A binder for this site has to cover a patch of nonpolar side chains while accommodating the charged residues right beside it, which are costly to bury without a partner. The target is a response regulator from Micromonosporaceae, possibly just one domain of it. Every structure here, and every gain or loss in binding, is computed rather than measured.

Target sequence: MALIMVVDDDVDVRDLIELTLRTDGHDVLSANDAPEALTAMRENQPDLLVTDQMMPGMTGLELIRAMREDHTIAEIPVILLTGADKHRDLFSVDRWLEKPFSPARLRSHVQALLNRSASHRS

Starting minibinder, 77 residues: MSPPGQALYDVWWEAMRLGSHEERLALYRRNLDVFRAAEPELEALDRRRRRGPEAAPAMSGDDVALLFMYDQYRRLQ

Computed backbone of the complex, before any changes:
Amino acid sequence: MALIMVVDDDVDVRDLIELTLRTDGHDVLSANDAPEALTAMRENQPDLLVTDQMMPGMTGLELIRAMREDHTIAEIPVILLTGADKHRDLFSVDRWLEKPFSPARLRSHVQALLNRSASHRS
Amino acid sequence: MSPPGQALYDVWWEAMRLGSHEERLALYRRNLDVFRAAEPELEALDRRRRRGPEAAPAMSGDDVALLFMYDQYRRLQ
């Protein structure tokens, strides 16, 4: 069980992600843009971020860069939701997930990142 | 997922490429036959969910997708 931040400007996609994660017993914070997400992450210190790449204003990669500059949230692992095109700067992302995606694939990425916790495995 | 279930999930993702709620609703309405074809599987899964936590604890990713689609379909009724 973890606290997961979900950022997507599309409420329908966000609802699918929330159902997927809550079904596994996780708590979910939601935001519809990157500034809202940064505020929520600073206040709540989630264990993992799932963010869309293509958002109005600030993109998912720009959100990740802003996170990494803030030492209180810099180490939160990230899953980036992308369209068909891969971005050149994928090295800054722990995992990525192409749309359309299955809930099974999302669960697998979440479990993999949570299992990397220093308290459980080397 | 069954072929009808997969077809429904594909329609939903097609709708996510549309920018407006109205466009998405129009697409769903043009594809009601796809929803109806999947309905027996959706209803069976919903009945299984409603039996309680012991009947539902091992929900697969396909189960999650189908239940999400069932909830979307009921909003159209």
């Amino acid at each position: 069980m973890a606290l997961i931040m979900v950022v997507d400007d599309d409420v329908d996609v966000r609802d699918l992600i929330e159902l997927t994660l809550r079904t596994d017993g996780h708590d979910v914070l939601s935001a519809n843009d990157a500034p809202e997400a940064l505020t929520a992450m600073r206040e709540n210190q989630p264990d993992l971020l799932v963010t869309d790449q293509m958002m109005p204003g600030m993109t998912g990669l720009e959100l990740i860069r802003a996170m990494r500059e803030d030492h209180t949230i810099a180490e939160i692992p990230v899953i980036l939701l992308t369209g068909a095109d891969k971005h050149r700067d994928l090295f800054s992302v722990d995992r990525w997930l192409e749309k359309p995606f299955s809930p099974a694939r999302l669960r697998s990425h979440v479990q993999a990142l949570l299992n990397r916790s220093a308290s459980h495995r080397s | 997922m069954s072929p009808p279930g997969q077809a429904l999930y594909d329609v939903w993702w097609e709708a996510m490429r549309l920018g407006s709620h109205e466009e998405r609703l129009a697409l769903y309405r043009r594809n009601l036959d796809v929803f109806r074809a999947a309905e027996p599987e959706l209803e069976a899964l919903d009945r299984r969910r409603r039996r309680g936590p012991e009947a539902a604890p091992a929900m697969s990713g396909d189960d999650v997708a189908l239940l999400f689609m069932y909830d979307q379909y009921r909003r159209l009724q």

In the starting model, the binder's first helix lays Y9, W12, W13 and M16 across a surface that includes target V13, L16, P100 and F101. R24, on the second helix, pairs with target D10 and D12, while the third helix brings V64, A65 and F68 to the area around target L19 and P103. Each design is made from, and compared with, the best one so far, which I'll call the template.

Once M16K and F68K are in the sequence, predicted affinity is far lower. In the template, M16 rests against target D12 and V13, and F68 covers target D15, L16 and L19. The variant has no reliable bound pose. Lysine might look attractive near those aspartates, but the likely cost is putting charge against valine and leucines.

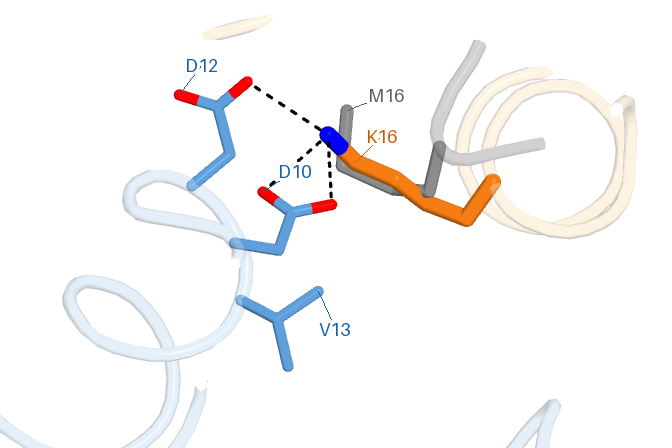
M16K beside target D10, D12 and V13, with the old side chain in gray, the new one in orange and target residues in blue. The close-ups each come from a single predicted structure, whose polar contacts are dashed; some don't hold up in repeat predictions, and the text doesn't count them.

R24K with F68T: a worse binder, by prediction. The model cannot place this design with confidence. Lysine keeps the charge of R24 but lacks the broad guanidinium group that bridges target D10 and D12, and threonine is much smaller than the ring lying on target L16 and L19. Either change could be responsible.

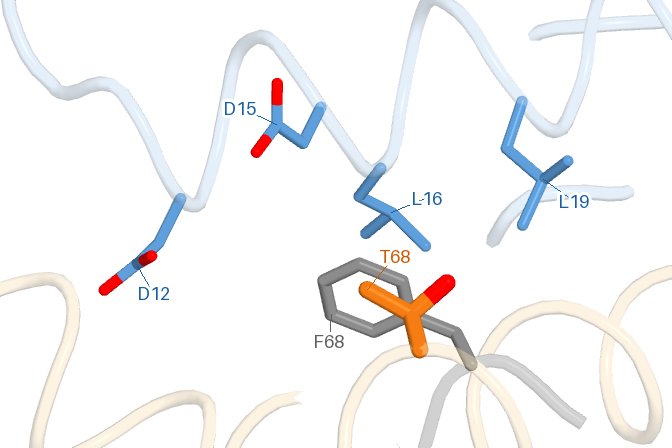
F68T with target D12, D15, L16 and L19.

The combination of R24L, S60K, A65E and F68Q is predicted to be strongly unfavorable for binding. No dependable pose emerges, so I can only reason from the old contacts. Leucine cannot form the salt bridges of R24, glutamate puts charge where A65 meets target P103, and glutamine offers the target's leucines a polar amide. The loop residue S60 only grazes target R107, but a lysine there might repel it.

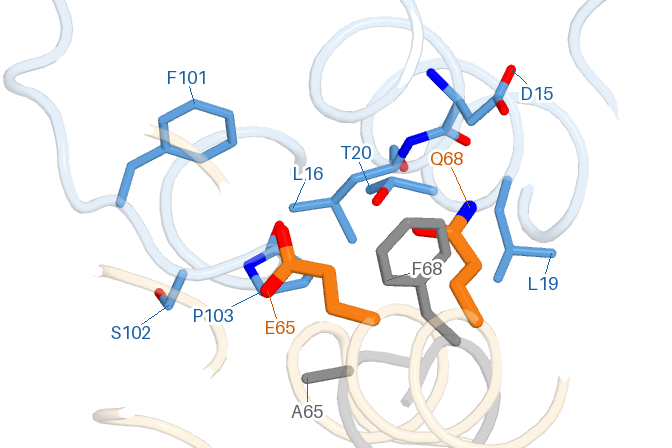
F68Q and A65E, with the variant laid onto the template's pose, near target D15, L16, L19, T20 and F101 to P103.

In the R24S, G61Y variant, modelled recognition of the target is far poorer than in the template. Its placement is again uncertain. Serine has neither the reach nor the charge to pair with target D10 and D12. G61, on the third helix, sits just within reach of target P103, A104 and R107, where there may be no room for tyrosine.

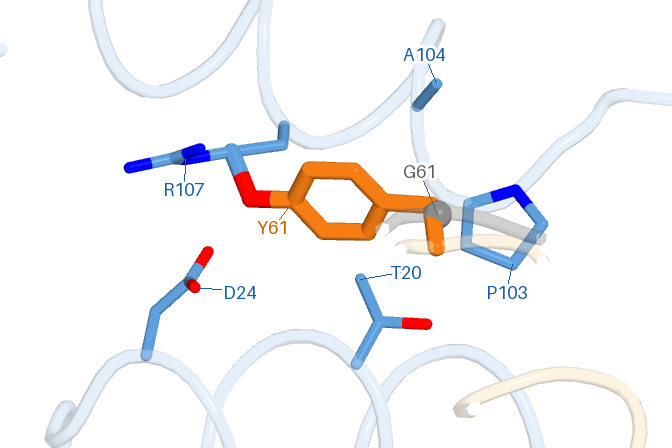
G61Y among target T20, D24, P103, A104 and R107.

If I had to sum up the prediction for M16R, M59F, A65Y and F68Y in a word, it'd be better. In the binder's loop, F59 keeps the backbone hydrogen bond to target R107 and adds packing on target T23, plausibly because a ring suits threonine's methyl group. R16 lies on target P100, whereas M16 lay on D12 and V13. Y68 keeps the contacts of F68, and Y65 only brushes target P103.

The pose also shifts. Binder H21 gains a hydrogen bond to target D12, and both H21 and R24 now pack against that aspartate. Binder Y9 loses its hydrogen bond to the target F101 backbone, and W12 leaves target D12 and V13. No single change can take the credit, and all four go into the new template.

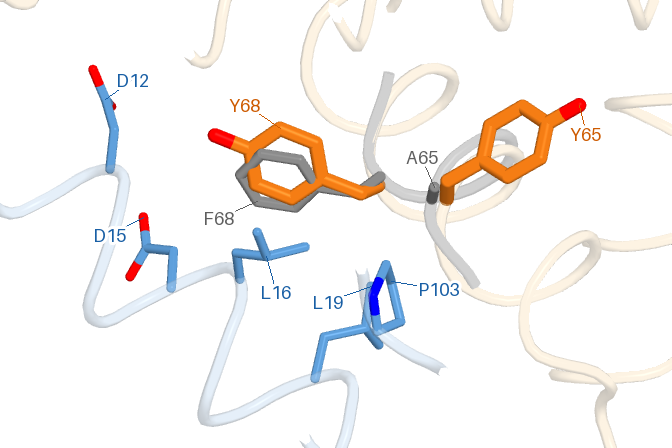
F68Y and A65Y with target D12, D15, L16, L19 and P103.

Following G5L and R16M, the complex is predicted to be far more stable. The direct contacts don't explain so large a gain: position 5 on the first helix has no lasting target contact before or after, and the restored M16 only skims target L16 and P100. Elsewhere, H21 picks up target V11, Y68 hydrogen bonds to the target D12 backbone, and W12 loses target L16. Leucine may steady the helix relative to glycine, and methionine may suit nonpolar surroundings better than arginine. Both changes are carried forward.

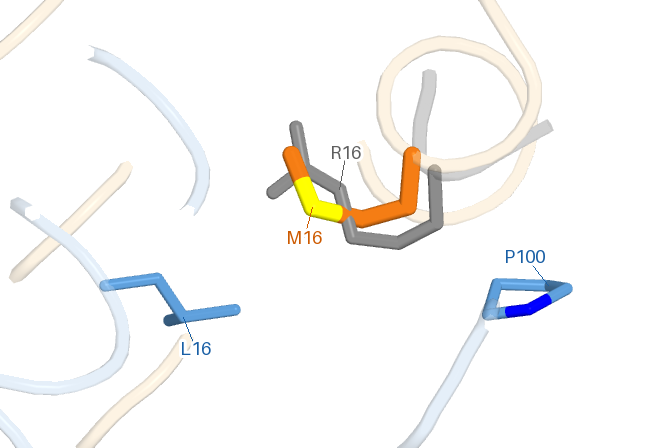
R16M next to target L16 and P100.

Once Y65A and Y68F are in place, computed affinity is higher. Both restore starting residues. F68 gives up the hydrogen bond to the target D12 backbone but packs on that residue along with D15 and L16, and A65 touches target P103 as lightly as tyrosine did. W12 regains target L16, and W13 takes over target S102 from W12. Perhaps the smaller side chains let the helices settle more comfortably. This becomes the template.

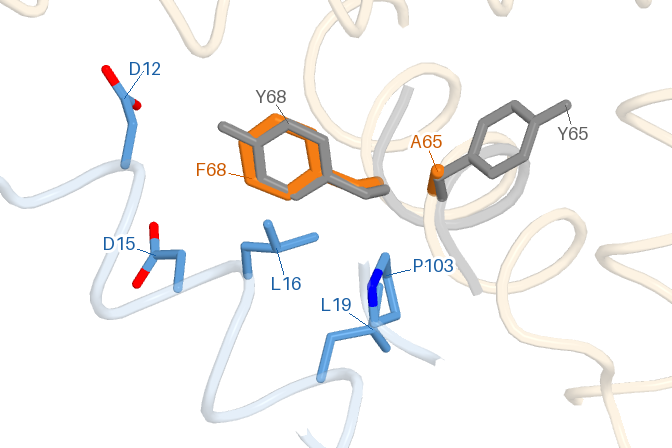
Y68F and Y65A with target D12, D15, L16, L19 and P103.

W13R, S20A, F59Y and A65P together: a weaker predicted binder. W13 covers the target loop at P100, F101 and S102, while arginine finds no steady partner. Y59 hardly reaches target T23 and loses the backbone hydrogen bond to target R107. P65 does pack on target P103, though proline can strain a helix, and binder position 20 stays out of contact. I suspect the lost aromatic packing.

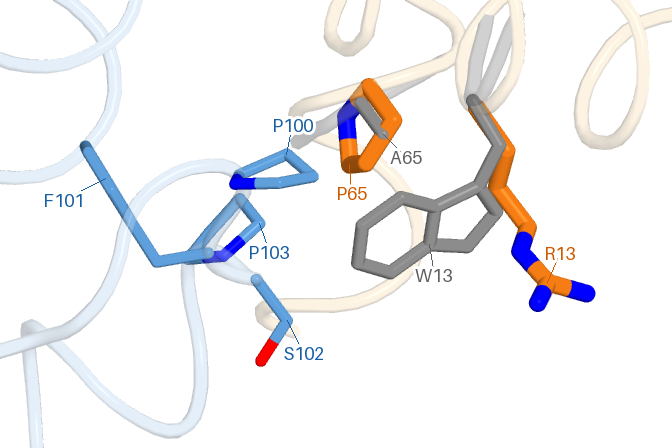
W13R and A65P against target P100, F101, S102 and P103.

L67V plus F68W is strongly unfavorable for binding in the model. V67 packs on target L19, which L67 only grazed, and W68 keeps target D12 and L16 while exchanging D15 for L19. Those contacts don't account for the large drop. The bulkier indole may fit awkwardly, or the beta-branched valine may weaken the third helix.

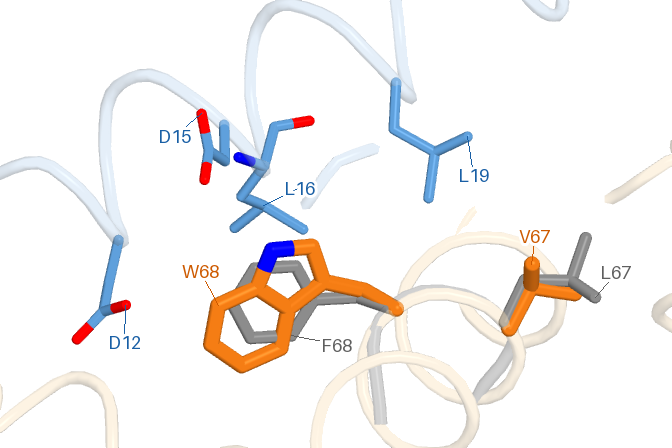
F68W and L67V with target D12, D15, L16 and L19.

In the variant carrying M16F, R24D, F68G and Q72N, predicted recognition is much poorer than the template's. There is no trustworthy pose to inspect. R24D would face target D10 and D12 with their own charge, and F68G strips away the ring covering target D12, D15 and L16. These seem likelier causes than the changes at M16 and Q72, which only touch the target lightly.

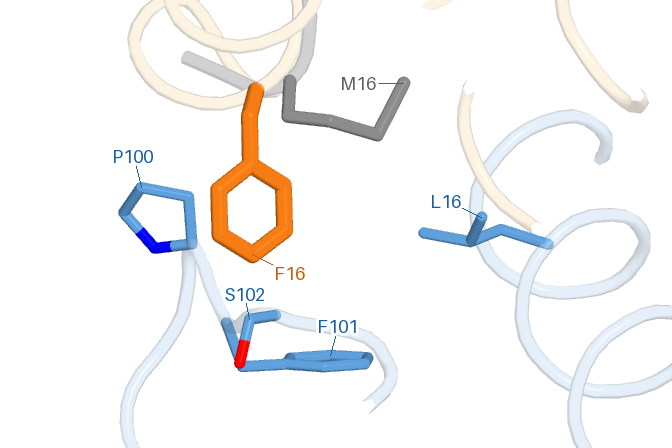
M16F, with the variant laid onto the template's pose, near target L16, P100, F101 and S102.

My one-word summary of G19K with H21Y, as computed, is worse. H21 on the second helix packs on target V11 and D12 and hydrogen bonds to D12, whereas tyrosine keeps only a glancing contact with D12. The compact imidazole probably places its donor better. In the binder's loop, K19 only skims target D10, as glycine did, so the added charge yields no salt bridge.

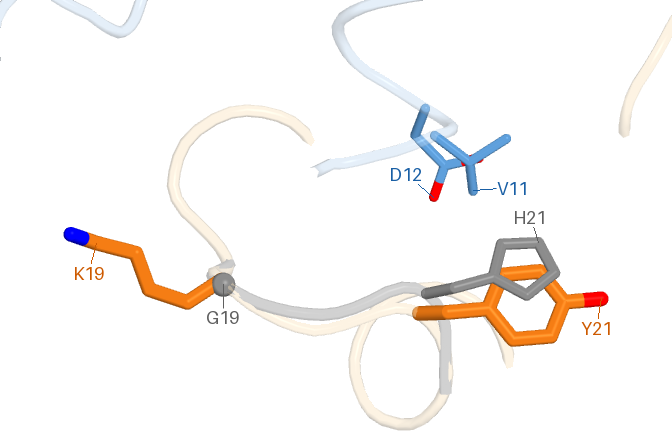
H21Y and G19K beside target V11 and D12.

Following F68M and D71G, the modelled complex is less stable. Methionine holds on to target D12 and L16 but loses D15, and G71 drops the faint contact with target L19. Binder M16 gains target V13, evidently without making up the difference. A flexible chain may cover this surface less well than a flat ring, and glycine may loosen the third helix.

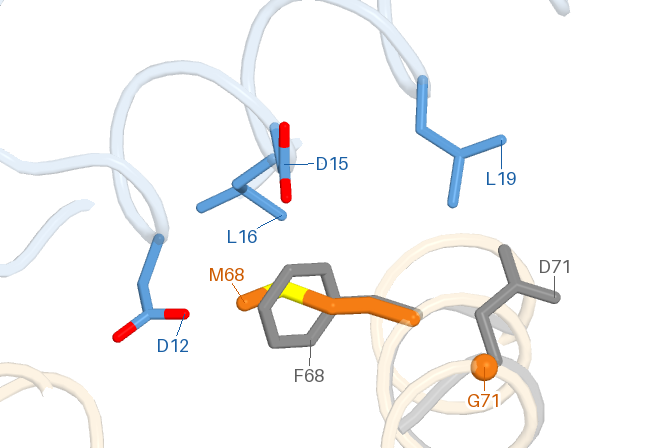
F68M and D71G with target D12, D15, L16 and L19.

Once W13S, H21K, F68I and R75K are introduced, expected affinity is much lower. The binder adopts a different pose, in which S13 and K21 have no stable contacts. I68 sits on target F101 and P103, away from the helix F68 covered, and the third helix's salt bridge from R75 to target D15 gives way to one from K75 to target D10. Altering several anchors at once probably removes what set the orientation.

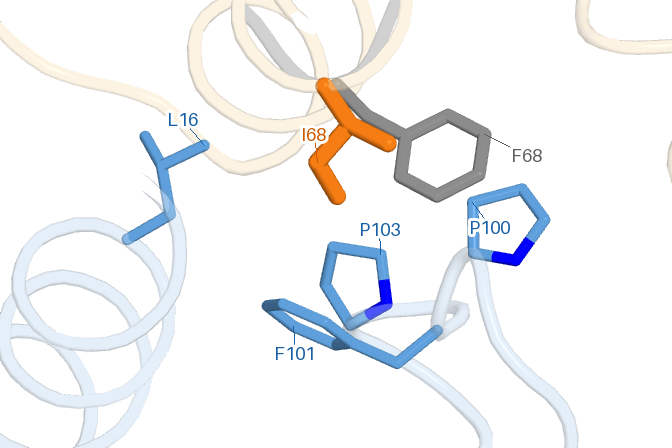
F68I, with the old binder laid onto the new pose, near target L16, P100, F101 and P103.

M16I and F68V: a far worse binder in the prediction. V68 touches target L16 and L19 but no longer D12 or D15. I16 packs on target P100, which M16 only brushed, while binder W13 loses both P100 and F101. These beta-branched residues are still hydrophobic, so shape appears to matter, including its effect on a neighbor.

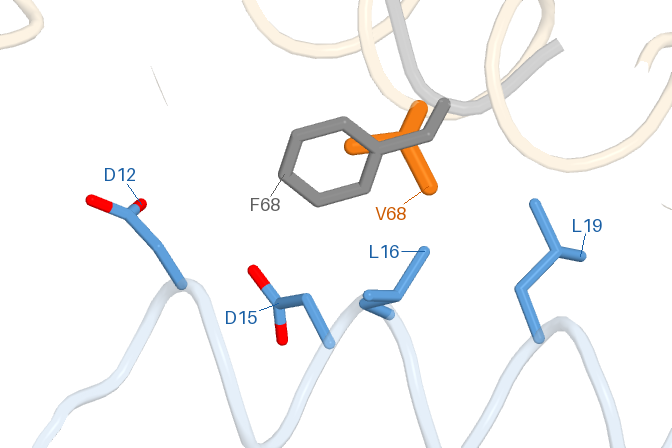
F68V with target D12, D15, L16 and L19.

The set H21I, G61S, F68Y and R75D is computed to be very unfavorable for binding. I21 keeps target V11 but loses D12. D75 forfeits the salt bridge to target D15 and may repel it, and Y68 also loses D15. S61 gains packing on target P103 and A104 and a hydrogen bond to the A104 backbone, which is not enough. Since Y68 appears in earlier improved designs, I suspect the lost polar partners more than the tyrosine.

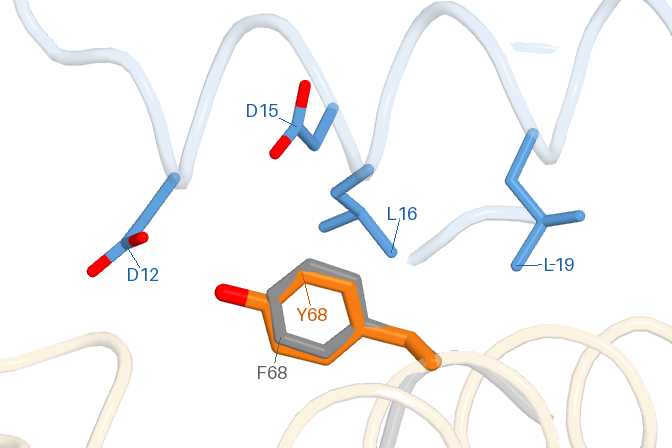
F68Y with target D12, D15, L16 and L19.

In the R24H, F59M, A65F, R75K variant, modelled recognition falls far below the template's. H24 still packs on and hydrogen bonds to target D12, but the salt bridges to D10 and D12 are gone, and K75 does not hold target D15. M59 retains the contacts of F59. F65 packs on target P103, while W12 moves from there to target F101 and M16 gains target P100. The missing salt bridges are the simplest explanation, though they aren't tested alone.

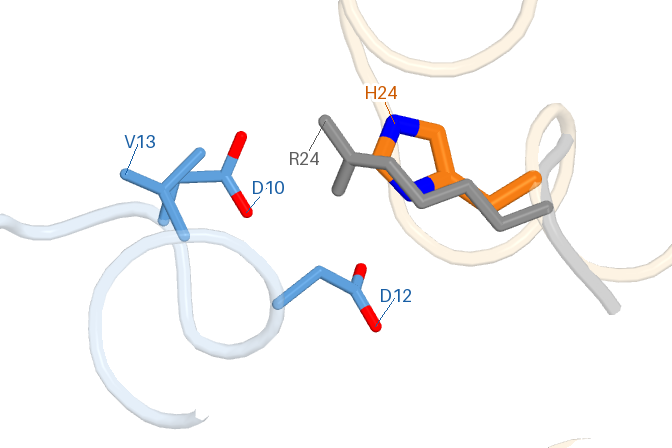
R24H beside target D10, D12 and V13.

The best design overall is the template reached with Y65A and Y68F. It differs from the start only by G5L and M59F, yet is predicted to bind far better, with a confidently modelled interface.

Final sequence: MSPPLQALYDVWWEAMRLGSHEERLALYRRNLDVFRAAEPELEALDRRRRRGPEAAPAFSGDDVALLFMYDQYRRLQ

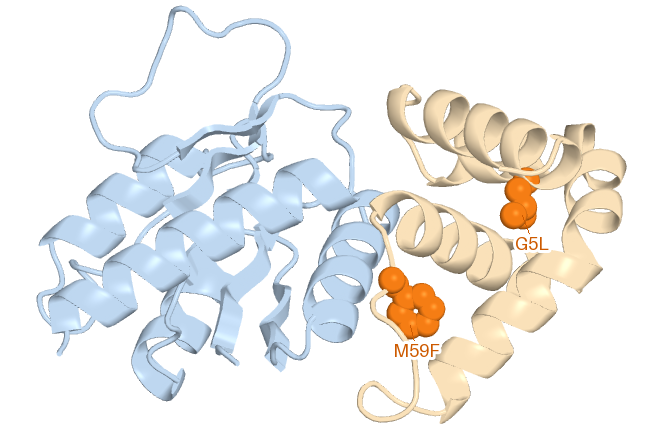
The whole final complex, with the target in pale blue, the binder in pale orange and the side chains that differ from the start as orange spheres.

The predictions favor a nonpolar center on the binder: W12 on target L16 and P103, W13 on the target's P100 to S102 loop, V64 among target L19, T20, T23 and P103, and F68 across target D12, D15 and L16. At the acidic edge they favor H21 hydrogen bonding to target D12, R24 pairing with target D10 and D12, and R75 pairing with target D15. They also favor the combination of F59, lying on target T23 with its backbone bonded to target R107, and L5, whose role would be indirect.

Every design combines changes, so single-position preferences remain inferences. With that caution, the predictions favor methionine at binder position 16 and small residues at 61 and 65, although arginine at 16 and tyrosine at 65 appear in an improved design. They argue against replacing W13 or H21, against trading R24 or R75 even for lysine, and against small, aliphatic, charged or oversized side chains at 68, where only phenylalanine and tyrosine appear in designs that improve.